The target is a STAS/SEC14 domain-containing protein from Bacillales.

Target sequence: MDKTNNLSTVKEHDLVITHLTGNISVDDVNHWYDDFISVCQPLLDNGQKFKLLVNRLPYQAEHFTVQKTWREKFFNDSLLKQCNAIAFVIESGDVMSHLKETYTSEKVQFFNDYSEAHQWITNFTAS

Starting minibinder sequence: SRLFRRLRRLIREAREALEEASKYPPEDFEMFLKVFLIFIRDEIEQIVLEEIDPDDPERRARILADVEDIIYDMPLDVRRRRQ

The predicted pose of the binder on its target:
């Protein structure tokens, strides 16, 4: 397995693609967020809607406090209000599959394969 | 025990986050809810992996089931308080 973490974010038109993959520490989340928000900030400042692909596959938190740090950064009402679609690439389990079936919408989708997620979010059209 | 203290703390923090998010317009709250609960499950699994011996799989399964029930019910409880 590649031991190098990927904490990068890129923007292509109205699609923001962000990676938080590898064995992730709290410092990794903070570095990831600085890059992520720097890419998103111009969109937020202009009130522009965008599409978001969040890649967390492969992902392992060093400790559960890593998850808390990520949650506090990512769940930002300014950010989420400007997303018209989000694709998550994550490792699935039984509990997560149940929650996904219960709470998935046309604007938020979950994938265990990056190519499928990228195809879906690229083809998504906001009404 | 340390396991139950950590789980209670996580559940309390998750509930507080949902209560804060319930102040969002309904569309934004529903989006928050859908994403948030999935990632809370990751935190629960991490705590269970750290605190319960892999050689006691029955205890691991029992704790996971109990906590999953609480998490599954949490959105309904928060919604009732939003009135």
């Amino acid at each position: 397995m590649d031991k190098t973490n990927n904490l990068s974010t890129v923007k292509e038109h109205d699609l923001v693609i962000t990676h938080l993959t590898g064995n992730i520490s709290v410092d990794d989340v903070n570095h990831w967020y600085d890059d992520f928000i720097s890419v998103c900030q111009p969109l937020l400042d202009n009130g522009q809607k965008f599409k978001l692909l969040v890649n967390r596959l492969p992902y392992q938190a060093e400790h559960f406090t890593v998850q808390k740090t990520w949650r506090e950064k990512f769940f930002n009402d300014s950010l989420l209000k400007q997303c018209n679609a989000i694709a998550f690439v994550i490792e699935s389990g039984d509990v997560m599959s149940h929650l996904k079936e219960t709470y998935t919408s046309e604007k938020v989708q979950f994938f265990n394969d990056y190519s499928e997620a990228h195809q879906w979010i690229t083809n998504f059209t906001a009404s | 025990s340390r396991l139950f203290r950590r789980l209670r703390r996580l559940i309390r923090e998750a509930r507080e986050a949902l209560e804060e998010a319930s102040k969002y317009p309904p569309e934004d709250f529903e989006m928050f809810l859908k994403v948030f609960l999935i990632f809370i499950r990751d935190e629960i699994e991490q705590i269970v992996l750290e605190e319960i011996d892999p050689d006691d799989p029955e205890r691991r399964a029992r704790i996971l089931a109990d906590v999953e029930d609480i998490i599954y019910d949490m959105p309904l409880d928060v919604r009732r308080r939003r009135q």

Every structure and outcome here reflects a computational model's picture of the interface, and none was measured in a laboratory.

The first design, E50D in the binder's second helix, was predicted to be damaging. Glu50 had only grazed the target's His63 and Phe64, and with aspartate the model could not place the binder reliably. Such light contacts did not explain the result. The starting sequence remained the reference.

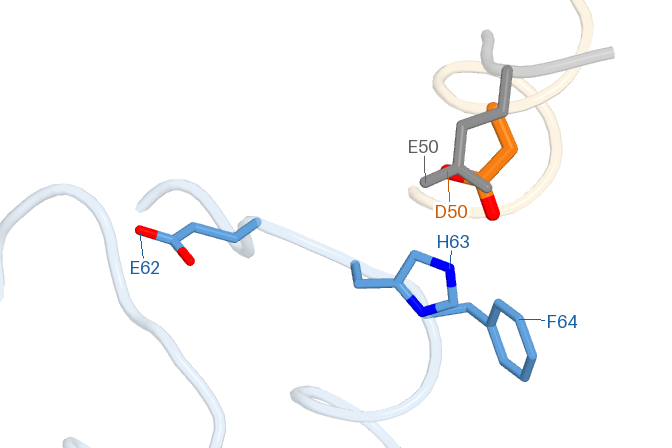
E50D is shown near the target's Glu62, His63 and Phe64, with the old side chain gray, the new one orange and target residues blue. These views use one predicted model apiece and draw its polar contacts as dashes; a bond that most other predictions lack is treated as absent in the text.

P57A, in the third helix, made the binder more likely to bind, by the model. Neither proline nor alanine kept a contact with the target, so the effect was presumably indirect, perhaps through a less constrained backbone. Elsewhere, the binder's Lys34 gained hydrogen bonds to the backbone of the target's Ser105 and Val108, while the binder's Arg6 and Phe39 left the target's Phe64 and Arg56, respectively. This design became the reference.

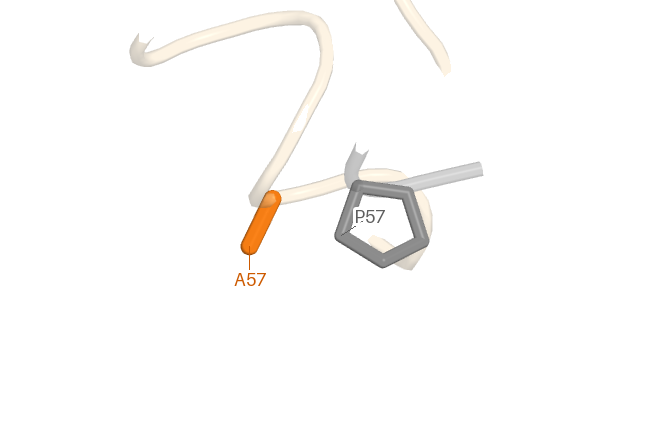
P57A is shown with no target residue close enough to be drawn.

On this new background, E50D was again predicted to be damaging. Here Glu50 lay against the target's Phe64 and hydrogen-bonded to its backbone, whereas Asp50 only brushed His63 and Phe64. Aspartate keeps the charge but is one methylene shorter, which probably left the backbone out of reach. The reference was unchanged.

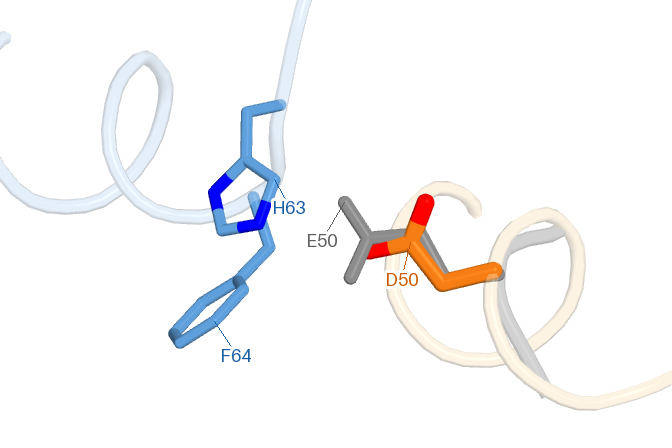
E50D is shown beside the target's His63 and Phe64.

With Y72F, in the third helix, binding became far less likely, by the model. Tyr72 had rested on the target's Leu99 and made a hydrogen bond with Tyr103 involving backbone atoms. The phenylalanine design had no dependable binding mode and was dropped. Since the residues differ only by a hydroxyl, that polar group appeared to matter.

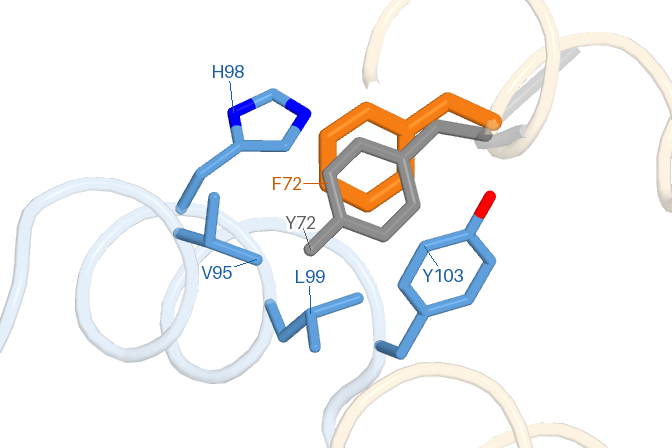
Y72F is shown with the target's Val95, His98, Leu99 and Tyr103.

F32I, in the second helix, was predicted to be highly damaging and was not kept. Phe32 had packed against the target's Phe75, a loop residue, and with isoleucine the modelled complex became uncertain. A shorter, branched side chain probably could not replace the broad contact between aromatic rings, although it was still hydrophobic.

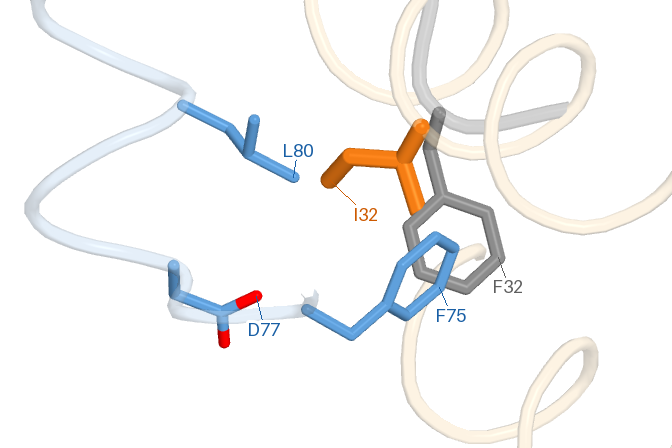
F32I is shown next to the target's Phe75, Asp77 and Leu80.

The model rated E43I as much less likely to bind than the reference. Glu43, in the second helix, had lain along Phe64, Gln67 and Arg71 of a target helix and formed a salt bridge with Arg71. Isoleucine gave no convincing arrangement, plausibly because it left that positive charge without this partner. Glutamate stayed.

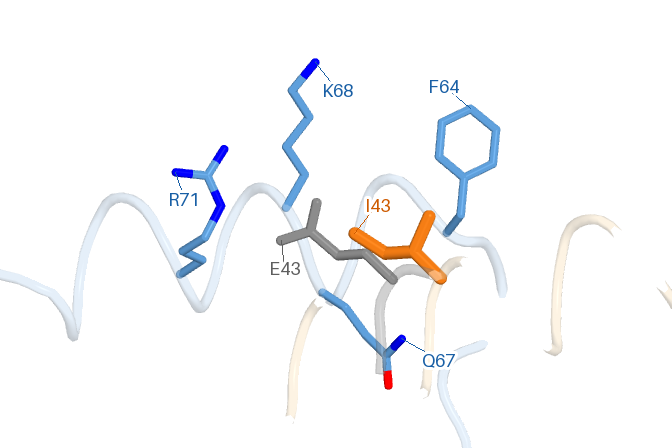
E43I is shown among the target's Phe64, Gln67, Lys68 and Arg71.

F39Q, one helical turn away, was also predicted to be severely damaging. Phe39 had nestled among the target's Trp70, Arg71, Phe74 and Phe75, and with glutamine the binder's placement was unreliable. This largely aromatic pocket seemed to offer a polar amide little in return for shedding its water. The substitution was discarded.

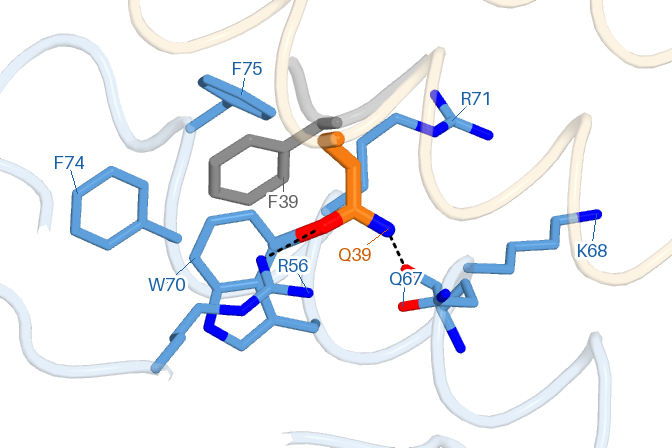
F39Q is shown with the target's Arg56, Gln67, Lys68, Trp70, Arg71, Phe74 and Phe75.

For L37K, in the same helix, the prediction was again strongly damaging. Leu37 had covered the target's Leu99 and Tyr103, while the lysine design yielded no trustworthy complex. Bringing a charge onto this hydrophobic patch was the likely cost, and leucine was retained.

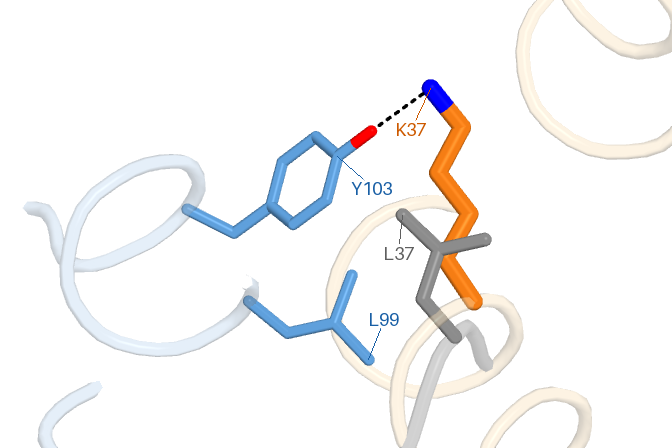
L37K is shown facing the target's Leu99 and Tyr103.

L33M left the binder far less likely to bind, by the model. Leu33, also in the second helix, had leaned on the target's Tyr103, and with methionine the model settled on no clear placement. Methionine's greater flexibility may have contributed, but the contacts did not account for so large an effect. The reference stood.

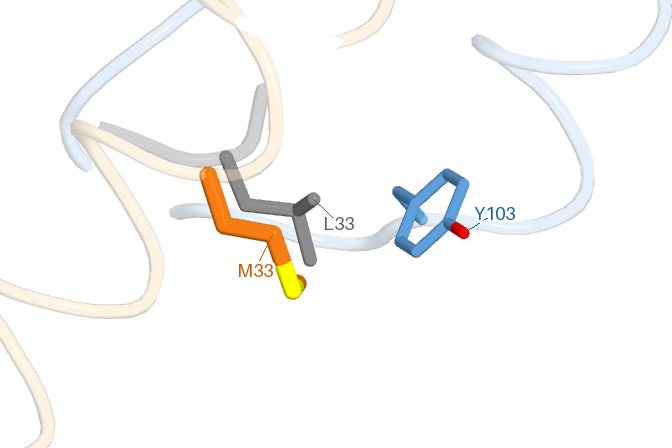
L33M is shown beside the target's Tyr103.

I38L, in the second helix, was predicted to be advantageous. Ile38 had touched the target's Leu99 and Phe110, and leucine kept both while also reaching Phe88 on a target strand. Moving the branch point one carbon outward apparently fitted this hydrophobic surface better without adding volume. The design, carrying P57A+I38L, became the reference.

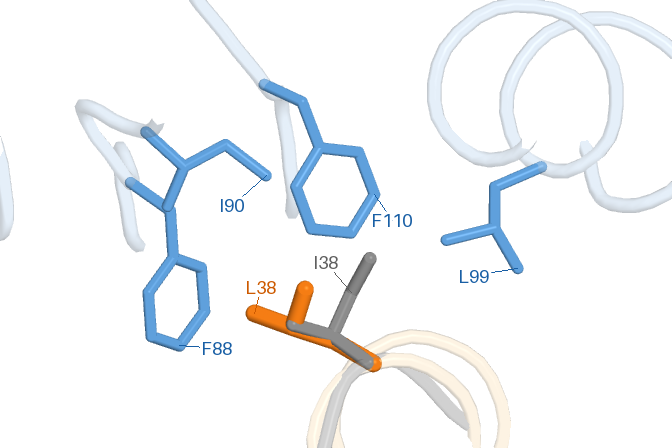
I38L is shown with the target's Phe88, Ile90, Leu99 and Phe110.

P75A, in the third helix, raised the likelihood of binding, by the model. Pro75 had packed against the target's Tyr103, which alanine scarcely touched, so local contact did not explain the gain. Alanine restores a backbone hydrogen-bond donor and may have steadied the helix. Contacts also shifted elsewhere, with the binder's Glu27 meeting the target's Lys107 and the binder's Phe36 leaving the target's Arg71. P75A joined the reference.

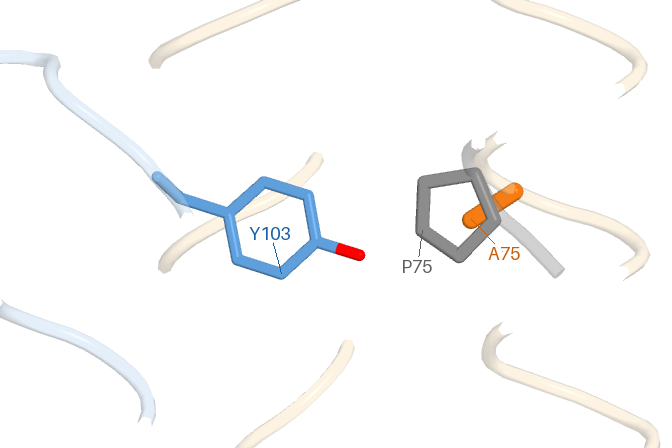
P75A is shown near the target's Tyr103.

F39Y was predicted to be very damaging. Like Phe39, tyrosine contacted the target's Trp70, Arg71, Phe74 and Phe75, but it lost Phe88, and the salt bridge from the binder's Glu13 to the target's Arg71 disappeared. Together with F39Q, this suggested that the pocket disfavored polar groups, even on a ring. Phenylalanine was kept.

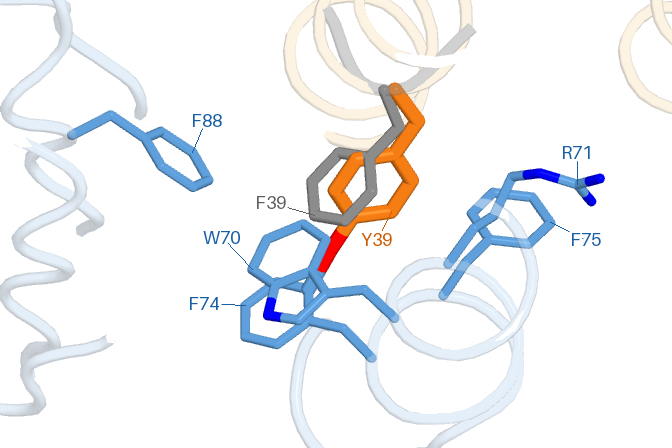
F39Y is shown among the target's Trp70, Arg71, Phe74, Phe75 and Phe88.

V35A, in the second helix, proved advantageous in the prediction. Valine had contacted the target's Phe74, Phe75, Phe88 and Val108, and alanine retained only Phe75 and Phe88. However, the binder's Leu38 now reached the target's Ile90, and the binder's Phe36 returned to the target's Arg71. A smaller residue that favors helices may have let its neighbors settle more closely. V35A was added to the reference.

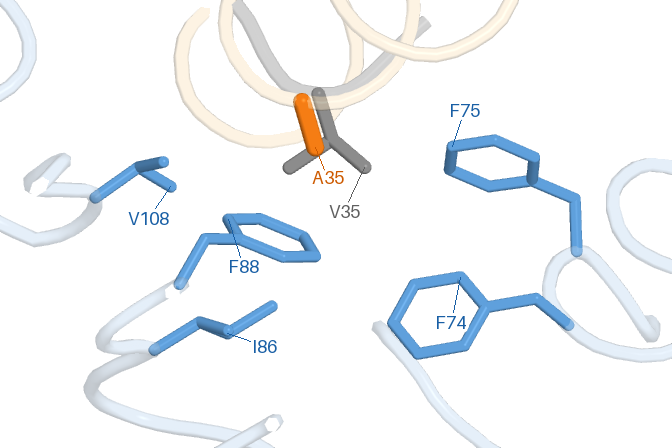
V35A is shown with the target's Phe74, Phe75, Ile86, Phe88 and Val108.

By the model, I40V was less likely to bind. Ile40, in the second helix, had packed against the target's Arg71, whereas valine made no lasting contact. With one carbon fewer, it was probably too short to meet the arginine side chain. Isoleucine remained.

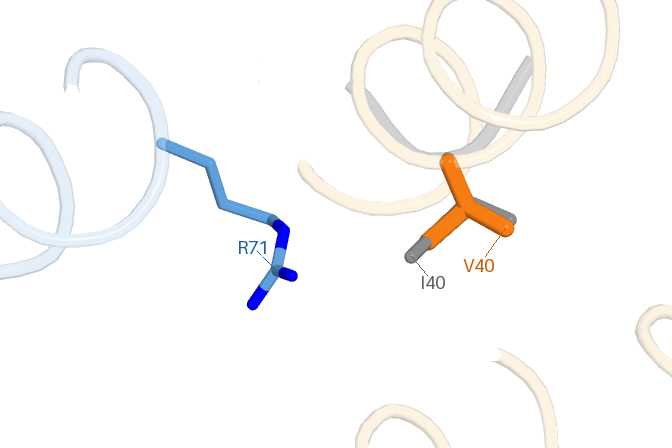
I40V is shown next to the target's Arg71.

E50D, applied to the current reference, was predicted to be strongly damaging. Glu50's hydrogen bond to the backbone of the target's Phe64 was lost, and aspartate merely skimmed that residue. The binder's Gln46 also parted from the target's His63 and Gln67. Aspartate had fared worse on each background, consistent with a need for glutamate's length, so the reference held.

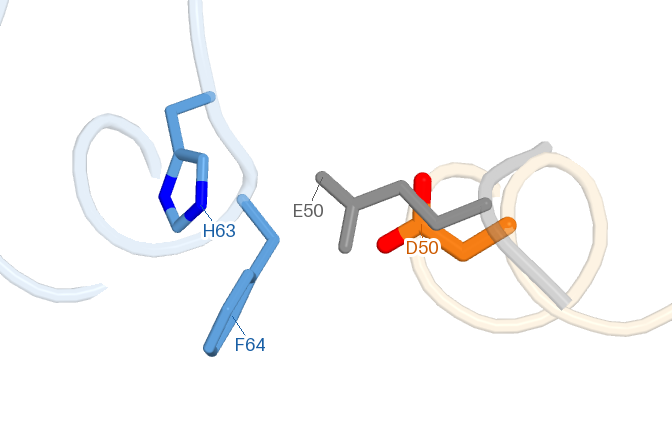
E50D is shown alongside the target's His63 and Phe64.

M31V, in the second helix, made binding much less likely, by the model. Met31 had extended among the target's Cys83, Ala85, Ile86, Lys107 and Val108, and with valine no reliable complex emerged. A short, branched side chain presumably could not fill the space occupied by methionine. It was not carried forward.

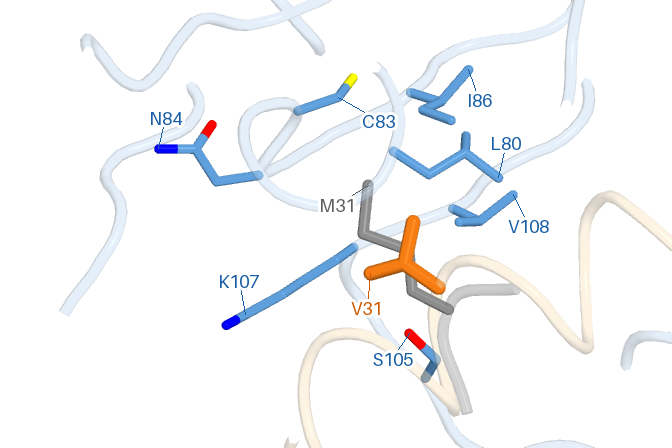
M31V is shown with the target's Leu80, Cys83, Asn84, Ile86, Ser105, Lys107 and Val108.

The best design overall carried V35A+I38L+P57A+P75A. Its interface was modelled with confidence, and it was predicted to be far more likely to bind than the starting sequence.

Final sequence: SRLFRRLRRLIREAREALEEASKYPPEDFEMFLKAFLLFIRDEIEQIVLEEIDPDDAERRARILADVEDIIYDMALDVRRRRQ

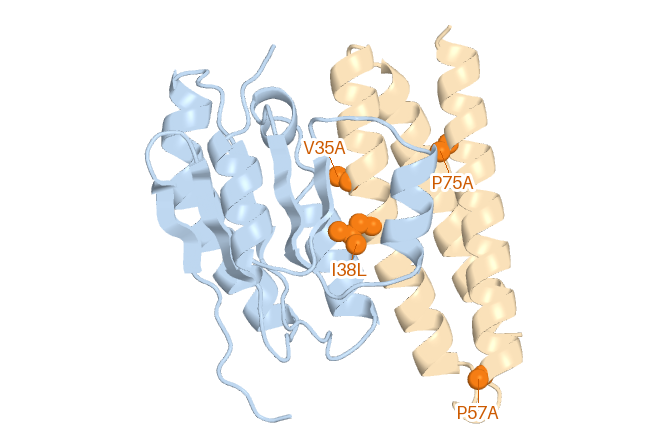
The whole final complex is shown with the target pale blue, the binder pale orange and the side chains that differ from the start as orange spheres.

The predictions favored a binder whose second helix laid closely fitted hydrophobic side chains against the target. At the center, they preferred Phe39 in the pocket around the target's Trp70, Phe74 and Phe75, with a small Ala35 beside it and Leu38 against the target's Phe88 and Phe110. Around these, they favored the long Met31 near the target's Ile86 and Val108, the aromatic Phe32 on the target's Phe75, Leu33 and Leu37 on the target's Tyr103, and Ile40 on the target's Arg71.

For polar contacts, the model preferred Glu43 paired with the target's Arg71, Glu50 reaching the backbone of the target's Phe64, and Tyr72 near the target's Tyr103. In the binder's third helix, alanine was favored over proline at positions 57 and 75. The changes to avoid, according to the predictions, were polar or charged groups at binder positions 37 and 39, shorter side chains at 31, 32, 40 and 50, methionine at 33, and loss of the charge at 43 or the hydroxyl at 72.